Client: An isoleucine stands out at this site on the Corynebacterium haloacid dehalogenase: the nanobody's CDR1 loop both leans against it and hydrogen-bonds to its backbone.

The target is: MKLLVDLPGTLVRTPRDARDRALLQAAGIYDVASEQAQKFWQVFAGLRPAYFSGDLGDQRFWQQMIARVGLDDCDIAEAIAADTNPSNHLDTEVWGCIDSLLDAGMSVGGTANCPLSQAQNLRSQHPQFAELDALVLSCDIGVALPDERMLEVAADAIGGSVRETMFISTNEGHLAAAAELGMCARLYLGVGQLCELVDQVSR

The starting binder is: QLQLVESGGGLVQAGGSMRLSCAASGFTSRQIMGWHRQAPGKQRELVAKIDGGSPDYDDSVKGRFTISRDNTKNTVYLQMNSLKVEDTAVYYCAATLNLFFRSKTYWGQGTQVTVSS

Predicted structure:
């Protein structure tokens, strides 16, 4: 059996409430319940697939946000920082379990939907990720979860088939895509889940 | 499924032309695509690659060969003109994926090109 870990919400933590407040503040939106805030999130969600695939760079993503939402006071540099920096918090307990699985000879890889600037931040901040058998980022391959091609690439990159692969994620849509492919899809329940796997494969 | 399948090889006279095709099932348009060749008793060598629409060629084929990509068909082509006997080789399609700290290259089975004098 081989393991794929979907990094957001597992190995890489995102403090969503703080990020969301910082994003609205960078966009010049101070009333989180306003019609403009609702429109901000609607447009944000609609543009994320192109941002995650790398079809939109940081500047173009925020230029389109400004144009479509009608933002008067958006600080693009601040918005980029708010969107990408909170996503880089490494969960060292989760990494410790992954490192133990690798030391026990298990093939372990990762997946993440992320834009190009976040991929650069992950490379600079977490050189230990080079120990993974593969790390597949949406912006590097041009498709984003839940597109099944991302999971097919990831399974192949760790030397396995989809049927030999367990996929752990916090995202229900990503889990559904993995299950559709025939992976063993598992909701992430916390680091204890990985600790149990370490006990099963090691001495 | 990730698969590269070459076609279009065969026998051609020196000075002739030939077009190779590579069907790139499961890959996206974001990968670096290329053609390599291996003549009998020689190492595999790069012939041409294309990265985001920017082609690059080995000096031995520059001006004679053209690499192109059709993203709607997920297919890569090598147009070979003014063929020489020394172009005789097995030609391989290649796709290179960026996997964070490393890359991985996928290879086709190859197609034989034979240039007769």
């Amino acid at each position: 059996m081989k393991l794929l870990v979907d990094l957001p919400g597992t190995l890489v933590r995102t403090p969503r409430d703080a990020r969301d407040r910082a994003l609205l503040q960078a966009a010049g939106i101070y009333d989180v319940a306003s019609e403009q805030a609702q429109k901000f999130w609607q447009v944000f969600a609609g543009l994320r697939p192109a941002y995650f695939s790398g079809d939109l760079g940081d500047q173009r993503f925020w230029q389109q946000m400004i144009a479509r939402v009608g933002l008067d006071d958006c600080d693009i540099a601040e918005a980029i920082a708010a969107d990408t920096n909170p996503s880089n918090h490494l969960d060292t307990e989760v990494w410790g379990c992954i490192d133990s699985l690798l030391d026990a000879g298990m093939s372990v890889g990762g997946t993440a939907n992320c834009p190009l600037s976040q991929a650069q931040n992950l490379r600079s901040q977490h050189p230990q990720f080079a120990e993974l058998d593969a790390l597949v980022l949406s912006c590097d391959i041009g498709v984003a979860l839940p597109d099944e091609r991302m999971l097919e690439v990831a399974a192949d990159a760790i030397g396995g088939s989809v049927r030999e692969t367990m996929f752990i994620s916090t995202n229900e849509g990503h889990l559904a895509a993995a299950a559709e492919l025939g992976m063993c899809a598992r909701l992430y329940l916390g680091v204890g889940q990985l600790c149990e796997l370490v006990d099963q494969v090691s001495r | 499924q990730l698969q590269l399948v070459e076609s279009g090889g065969g026998l051609v006279q020196a000075g002739g032309s030939m077009r190779l095709s590579c069907a790139a099932s499961g890959f996206t348009s974001r990968q670096i695509m290329g053609w390599h060749r291996q003549a009998p008793g020689k190492q595999r060598e790069l012939v041409a690659k294309i990265d985001g629409g920017s082609p690059d060629y080995d000096d031995s084929v520059k001006g004679r060969f053209t690499i192109s990509r059709d993203n709607t068909k997920n297919t890569v082509y090598l147009q070979m003109n003014s063929l020489k006997v020394e172009d005789t080789a097995v030609y391989y399609c290649a796709a290179t994926l960026n996997l964070f700290f490393r890359s991985k290259t996928y290879w086709g089975q190859g197609t034989q090109v034979t240039v007769s004098s």

Consultant: That is the target's Ile141, numbering each chain sequentially rather than by an antibody scheme. All the structures and outcomes here are computed, not measured in an experiment.

Client: In CDR3, the binder's Leu99 rests against the target's Ala157. What does L99I do?

Consultant: The prediction is essentially unchanged. Ile99 touches the target's Ala134 instead, so one aliphatic contact seems to substitute for another. The starting sequence remains the working design.

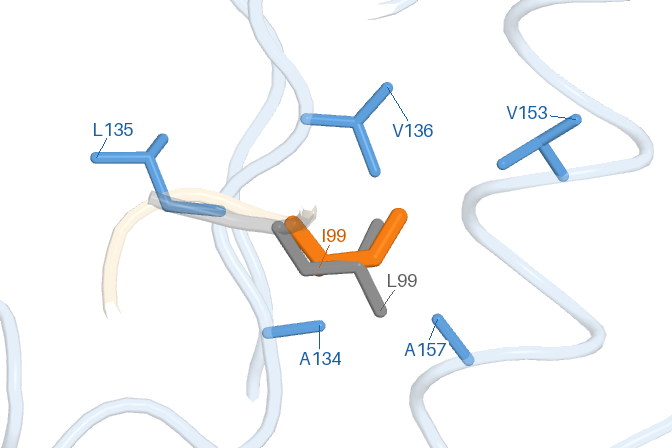
L99I near the target's Ala134 and Ala157, with the old side chain gray, the new one orange and target residues blue. Dashes in these pictures mark polar contacts in a single prediction; the description keeps to bonds found in a majority of the models.

Client: The binder's Leu97, also in CDR3, sits against the target's Val153. How does L97G fare?

Consultant: It brings a large predicted loss. The mutant cannot be placed reliably on the target, so there are no contacts to interpret. Glycine removes the hydrophobic side chain and may also loosen the loop.

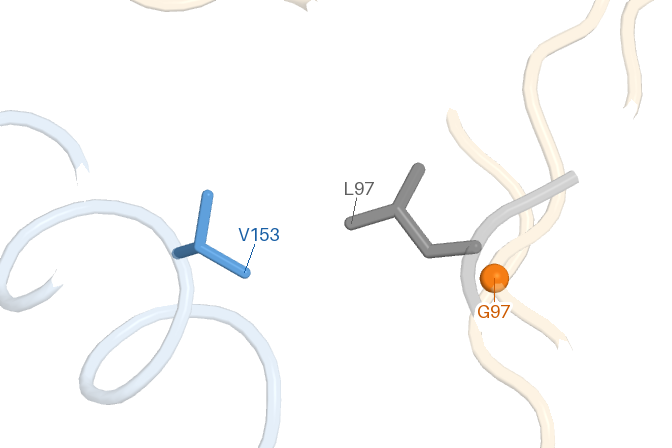
L97G beside the target's Val153.

Client: And L97D, at that same contact?

Consultant: Again the predicted loss is large, and the binding geometry is uncertain. Aspartate is costly to pull out of water, and a valine offers its charge nothing in return, which is a plausible reason. Leu97 stays.

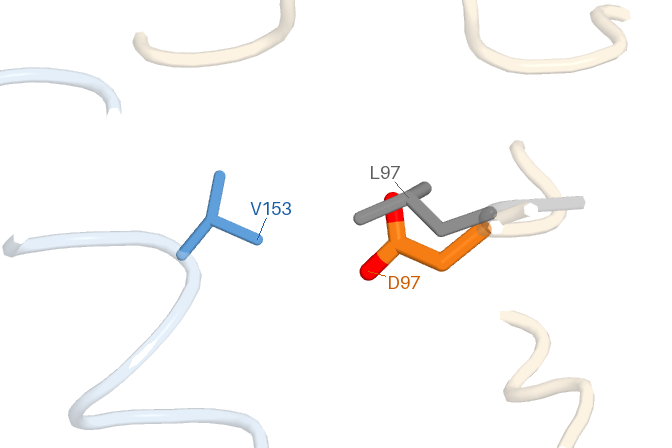
L97D with the target's Val153.

Client: The binder's Lys104 in CDR3 forms a salt bridge with the target's Asp156 and hydrogen-bonds to its backbone. What about K104L?

Consultant: A large predicted gain makes this mutant the working design. Leu104 lies against the target's Asp156 and Ala157, suggesting that nonpolar cover is worth more here than an ion pair.

Other contacts shift too. The binder's Leu2 moves from the target's Val153 to Arg149, which also bonds to the backbone of the binder's Gly26. The binder's Leu97 reaches the target's Ile141, while the binder's Arg102 gives up a bond to the backbone of the target's Leu132.

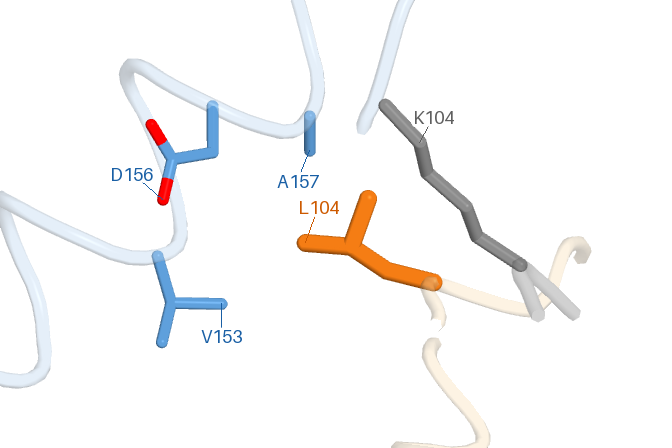
K104L among the target's Val153, Asp156 and Ala157.

Client: The binder's Phe100 in CDR3 touches the target's Leu122, Arg123, Phe129, Leu135 and Leu137, and pairs backbone to backbone with Leu135. What happens with F100S?

Consultant: It gives a predicted gain and is carried forward with K104L. Ser100 keeps the backbone pairing, still touches the target's Arg123 and Leu135, and hydrogen-bonds to Arg123. The binder's Phe101 now meets that arginine too. A polar side chain probably suits this spot better than a bulky ring, despite covering less surface.

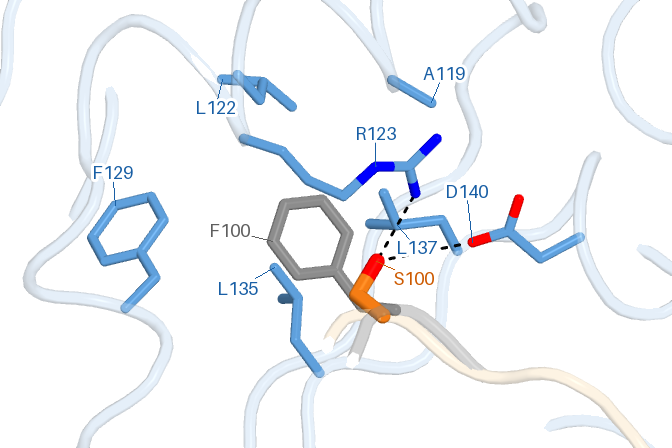
F100S with the target's Leu122, Arg123, Phe129, Leu135 and Leu137.

Client: In this working design, the binder's Leu99 lies against the target's Val136. How does L99I do here?

Consultant: It comes out about level, so leucine stays. Ile99 also contacts Val136, though the binder's Arg102 loses touch with the target's Ala134. Either branching pattern apparently fits.

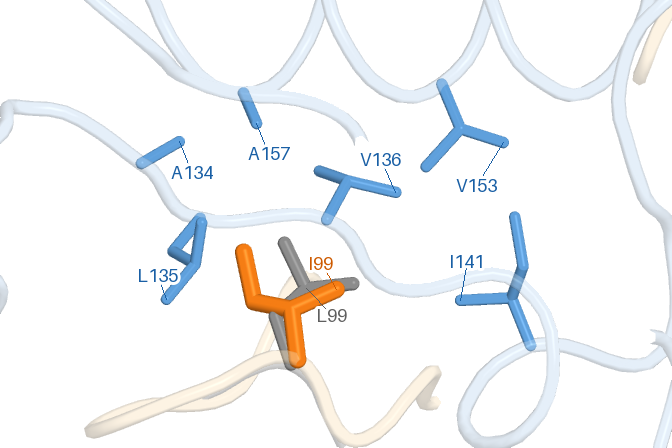
L99I near the target's Ala134, Leu135 and Val136.

Client: The binder's Leu97 now touches both Ile141 and Val153 of the target. What does L97F bring?

Consultant: A predicted gain, and the edit joins the working design. Phe97 has the same partners, and the binder's Phe101 picks up the target's Leu135. The larger ring likely fills the hydrophobic space between the isoleucine and valine more completely.

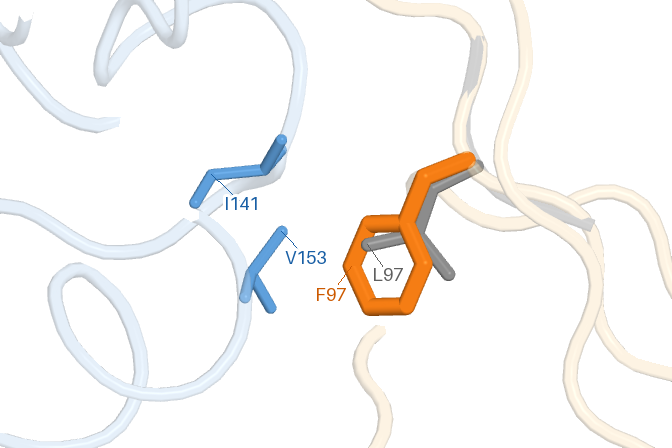
L97F with the target's Ile141 and Val153.

Client: In CDR1, the binder's Arg30 hydrogen-bonds to the target's backbone at Ser53, Gly54 and Cys139, and lies along Gly54, Ile141 and Gly142. What about R30K?

Consultant: No real change is predicted, and arginine is retained. Lys30 lies along the same target residues without those hydrogen bonds. That suggests a long, positively charged side chain matters more than the particular bonds.

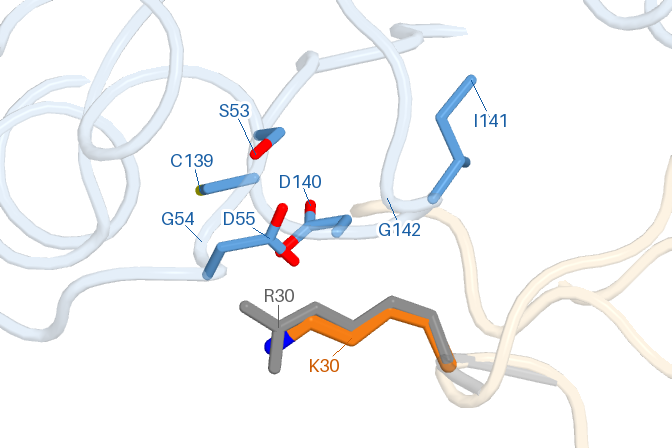
R30K near the target's Ser53, Gly54, Cys139, Ile141 and Gly142.

Client: Back at the binder's Leu99, against the target's Val136, how does L99A compare?

Consultant: This mutant shows a predicted loss. Ala99 makes a backbone bond with the target's Leu135 but no longer reaches Val136. The binder's Asn98 gains contact with the target's Asp140, while the binder's Arg30 and Phe101 let go of the target's Ser53 and Leu135, respectively. A methyl group is probably too small to cover the valine.

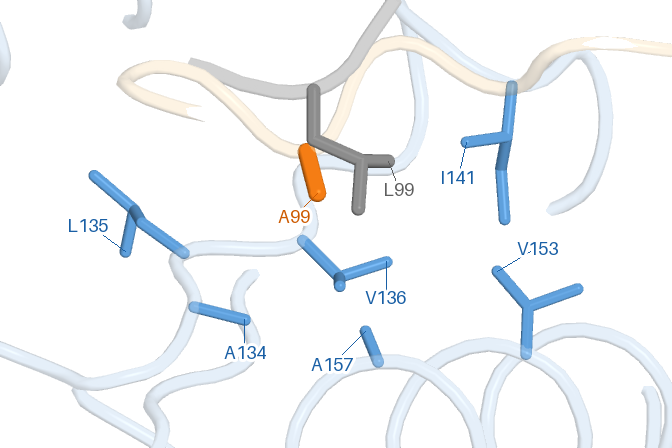
L99A beside the target's Leu135 and Val136.

Client: What if R30V replaces the binder's arginine along the target's Gly54, Ile141 and Gly142?

Consultant: The result is a large predicted loss. Val30 finds no lasting partner. The binder's Thr28 gains contacts with the target's Gly142 and Val143, but the binder's Gln31 loses its bond to the target's Ile141 backbone. In CDR3, Phe97 and Phe101 part from the target's Val153 and Leu135, respectively. Valine seems too short and nonpolar to hold this edge in place.

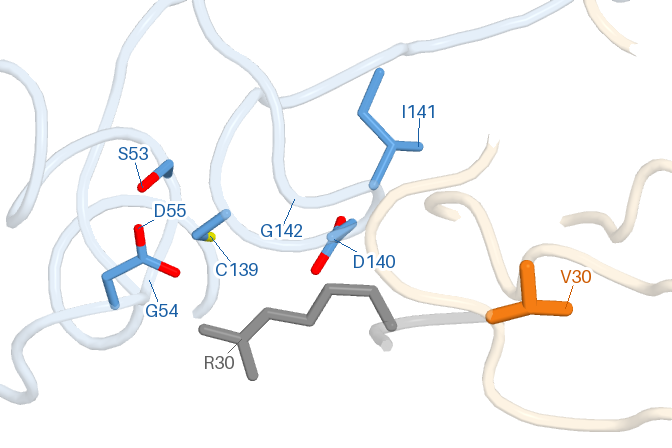
R30V with the target's Gly54, Ile141 and Gly142.

Client: The binder's Arg102 in CDR3 hydrogen-bonds to the target's backbone at Asp133 and Ala157. What does R102F do?

Consultant: It causes a large predicted loss. Phe102 rests on the target's Ala134 and Ala157, but its ring cannot donate those hydrogen bonds. The binder's Ser100 also loses its backbone pairing with the target's Leu135. The carbonyls here likely favor a positively charged donor.

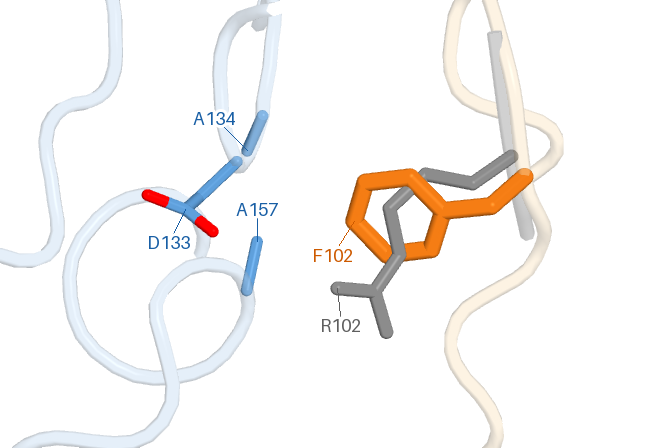
R102F near the target's Asp133, Ala134 and Ala157.

Client: The binder's Asn98 in CDR3 only grazes the target's Asp140. And with N98L?

Consultant: Neither gain nor loss is predicted, so the edit is not kept. Leu98 makes equally little contact, which may be why its chemistry hardly matters.

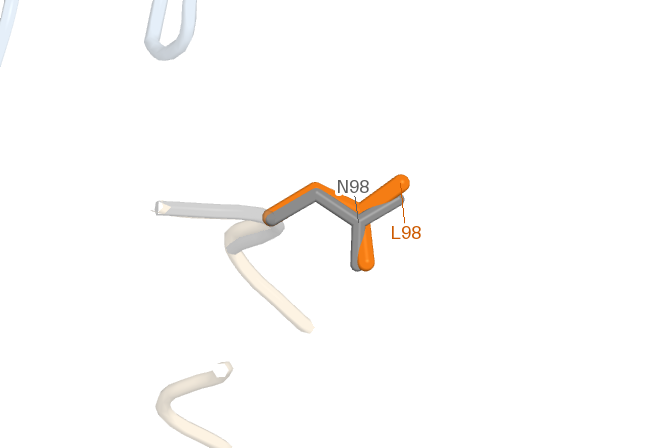
N98L, with no target residue close enough to be drawn.

Client: The binder's Tyr106 in CDR3 leans on the target's Asp156 and hydrogen-bonds to it. How does Y106R fare?

Consultant: It comes with a predicted loss, although Arg106 forms a salt bridge with Asp156 and bonds to its backbone. The binder's Leu2, Thr28 and Ser100 gain contacts, but its Gly26 and Arg30 lose their hold on the target's Arg149 and Gly54, respectively. The ion pair may not repay the missing ring and the shift in CDR1.

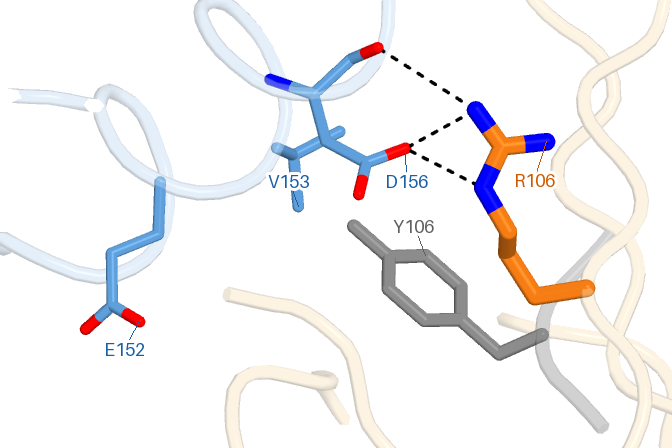
Y106R beside the target's Glu152, Val153 and Asp156.

Client: What about R102L, where the binder's arginine bonds to the target's Asp133 and Ala157 backbone?

Consultant: A loss is predicted. Leu102 touches the target's Ala134 but makes neither bond. The binder's Ser100 and Arg30 also lose bonds to the target's backbone at Leu135 and Ser53, respectively. As with phenylalanine, nonpolar contact seems a poor substitute for a charged donor.

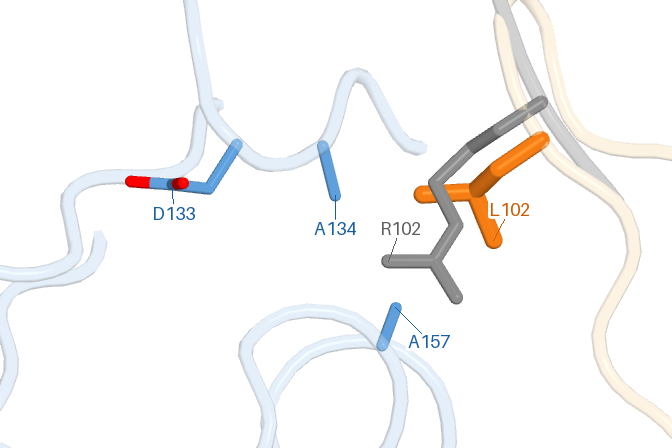
R102L with the target's Asp133, Ala134 and Ala157.

Client: And R30T, where the binder's arginine reaches the target's backbone at Ser53, Gly54 and Cys139?

Consultant: That is a predicted loss, though milder than with valine. Thr30 hydrogen-bonds to the target's Ile141 backbone, while the binder's Thr28 loses its own bond there. The hydroxyl may partly compensate for the shorter reach.

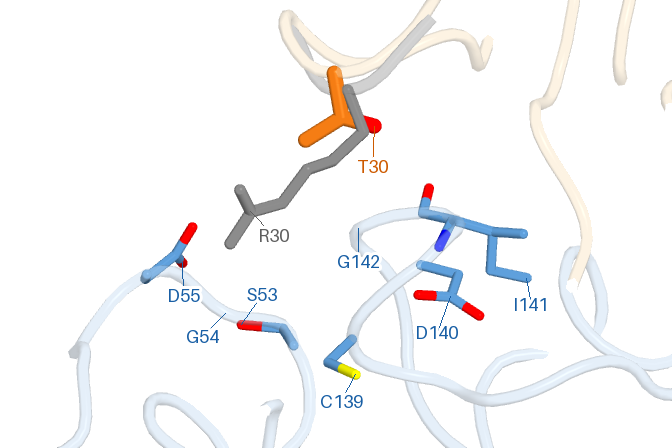
R30T near the target's Ser53, Gly54, Cys139 and Ile141.

Client: The binder's Ser100 bonds to the target's Arg123 and pairs with its Leu135 backbone. What does S100Q change?

Consultant: The prediction holds about steady, and serine stays. Gln100 hydrogen-bonds to the target's Arg123 and Asp140 and touches Leu135 and Leu137, perhaps offsetting the backbone pairing it lacks. Both polar side chains engage the arginine.

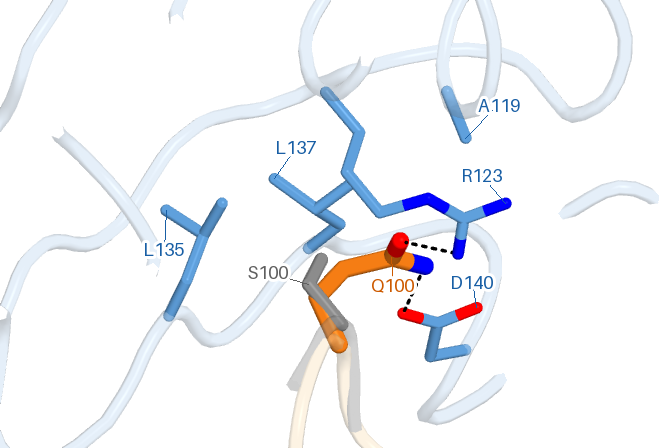
S100Q among the target's Arg123, Leu135, Leu137 and Asp140.

Client: How does R102K compare, given the arginine's bonds to the target's Asp133 and Ala157?

Consultant: It is a predicted tie, leaving the working design as it is. Lys102 makes the same bonds to the backbone and touches the target's Ala134. This supports the idea that the position needs a long, positive donor.

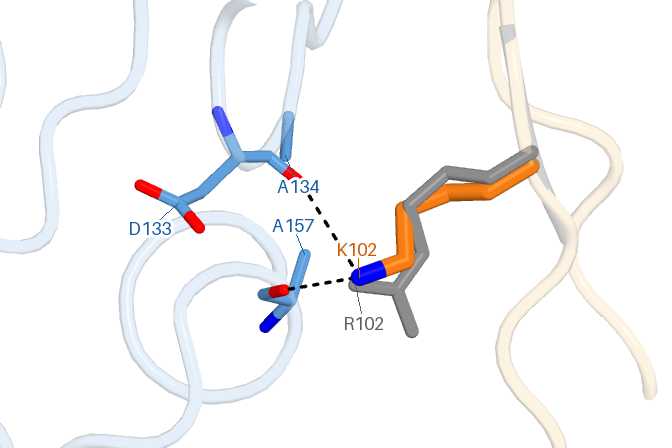
R102K beside the target's Asp133, Ala134 and Ala157.

Client: The binder's Thr28 in CDR1 bonds to the target's Ile141 backbone and touches its Gly142. What about T28A?

Consultant: The edit leads to a predicted loss. Ala28 still touches Gly142, but the hydrogen bond is gone. The binder's Arg30 also loses its bond to the target's Gly54 and its contact with Ile141. Threonine's hydroxyl probably helps seat the loop.

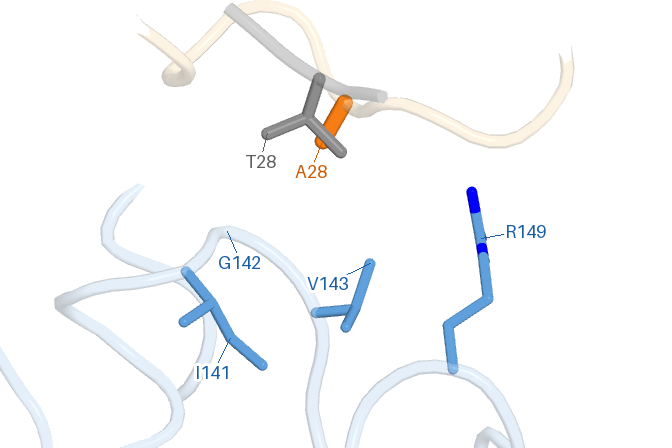
T28A with the target's Ile141, Gly142, Val143 and Arg149.

Client: Which design is best overall?

Consultant: The one carrying L97F+F100S+K104L. It shows a large predicted gain over the start, and its interface is modelled with confidence.

Its sequence is: QLQLVESGGGLVQAGGSMRLSCAASGFTSRQIMGWHRQAPGKQRELVAKIDGGSPDYDDSVKGRFTISRDNTKNTVYLQMNSLKVEDTAVYYCAATFNLSFRSLTYWGQGTQVTVSS

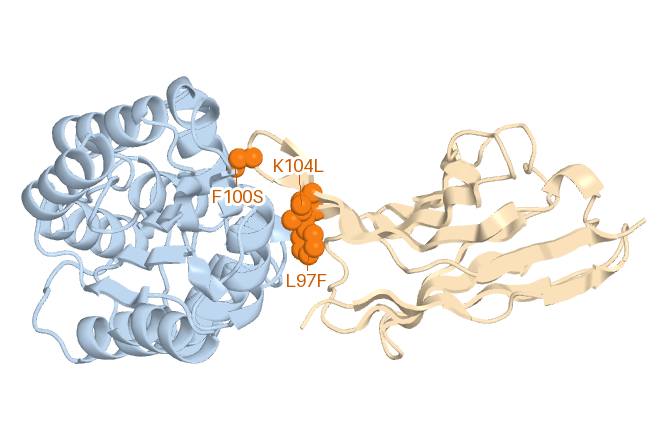
The whole final complex, with the target pale blue, the binder pale orange and the side chains of L97F+F100S+K104L as orange spheres.

Client: So what does this target want from a binder?

Consultant: In CDR3, the predictions favor substantial hydrophobic side chains: phenylalanine at 97 against the target's Ile141 and Val153, leucine or isoleucine at 99 against its Val136, and leucine at 104 against its Asp156 and Ala157. They favor serine or glutamine at 100 beside the target's Arg123, arginine or lysine at 102 to bond to its backbone, and tyrosine over arginine at 106. In CDR1, they prefer threonine at 28 and a long, positive side chain at 30, both near the target's Ile141. Binder position 98 accepts asparagine or leucine.

The predictions argue against glycine or aspartate at 97, alanine at 28 or 99, short side chains at 30 and nonpolar ones at 102. They also caution against choosing a residue for its salt bridge alone: at both 104 and 106, the uncharged side chain fares better than the one that pairs with the target's Asp156.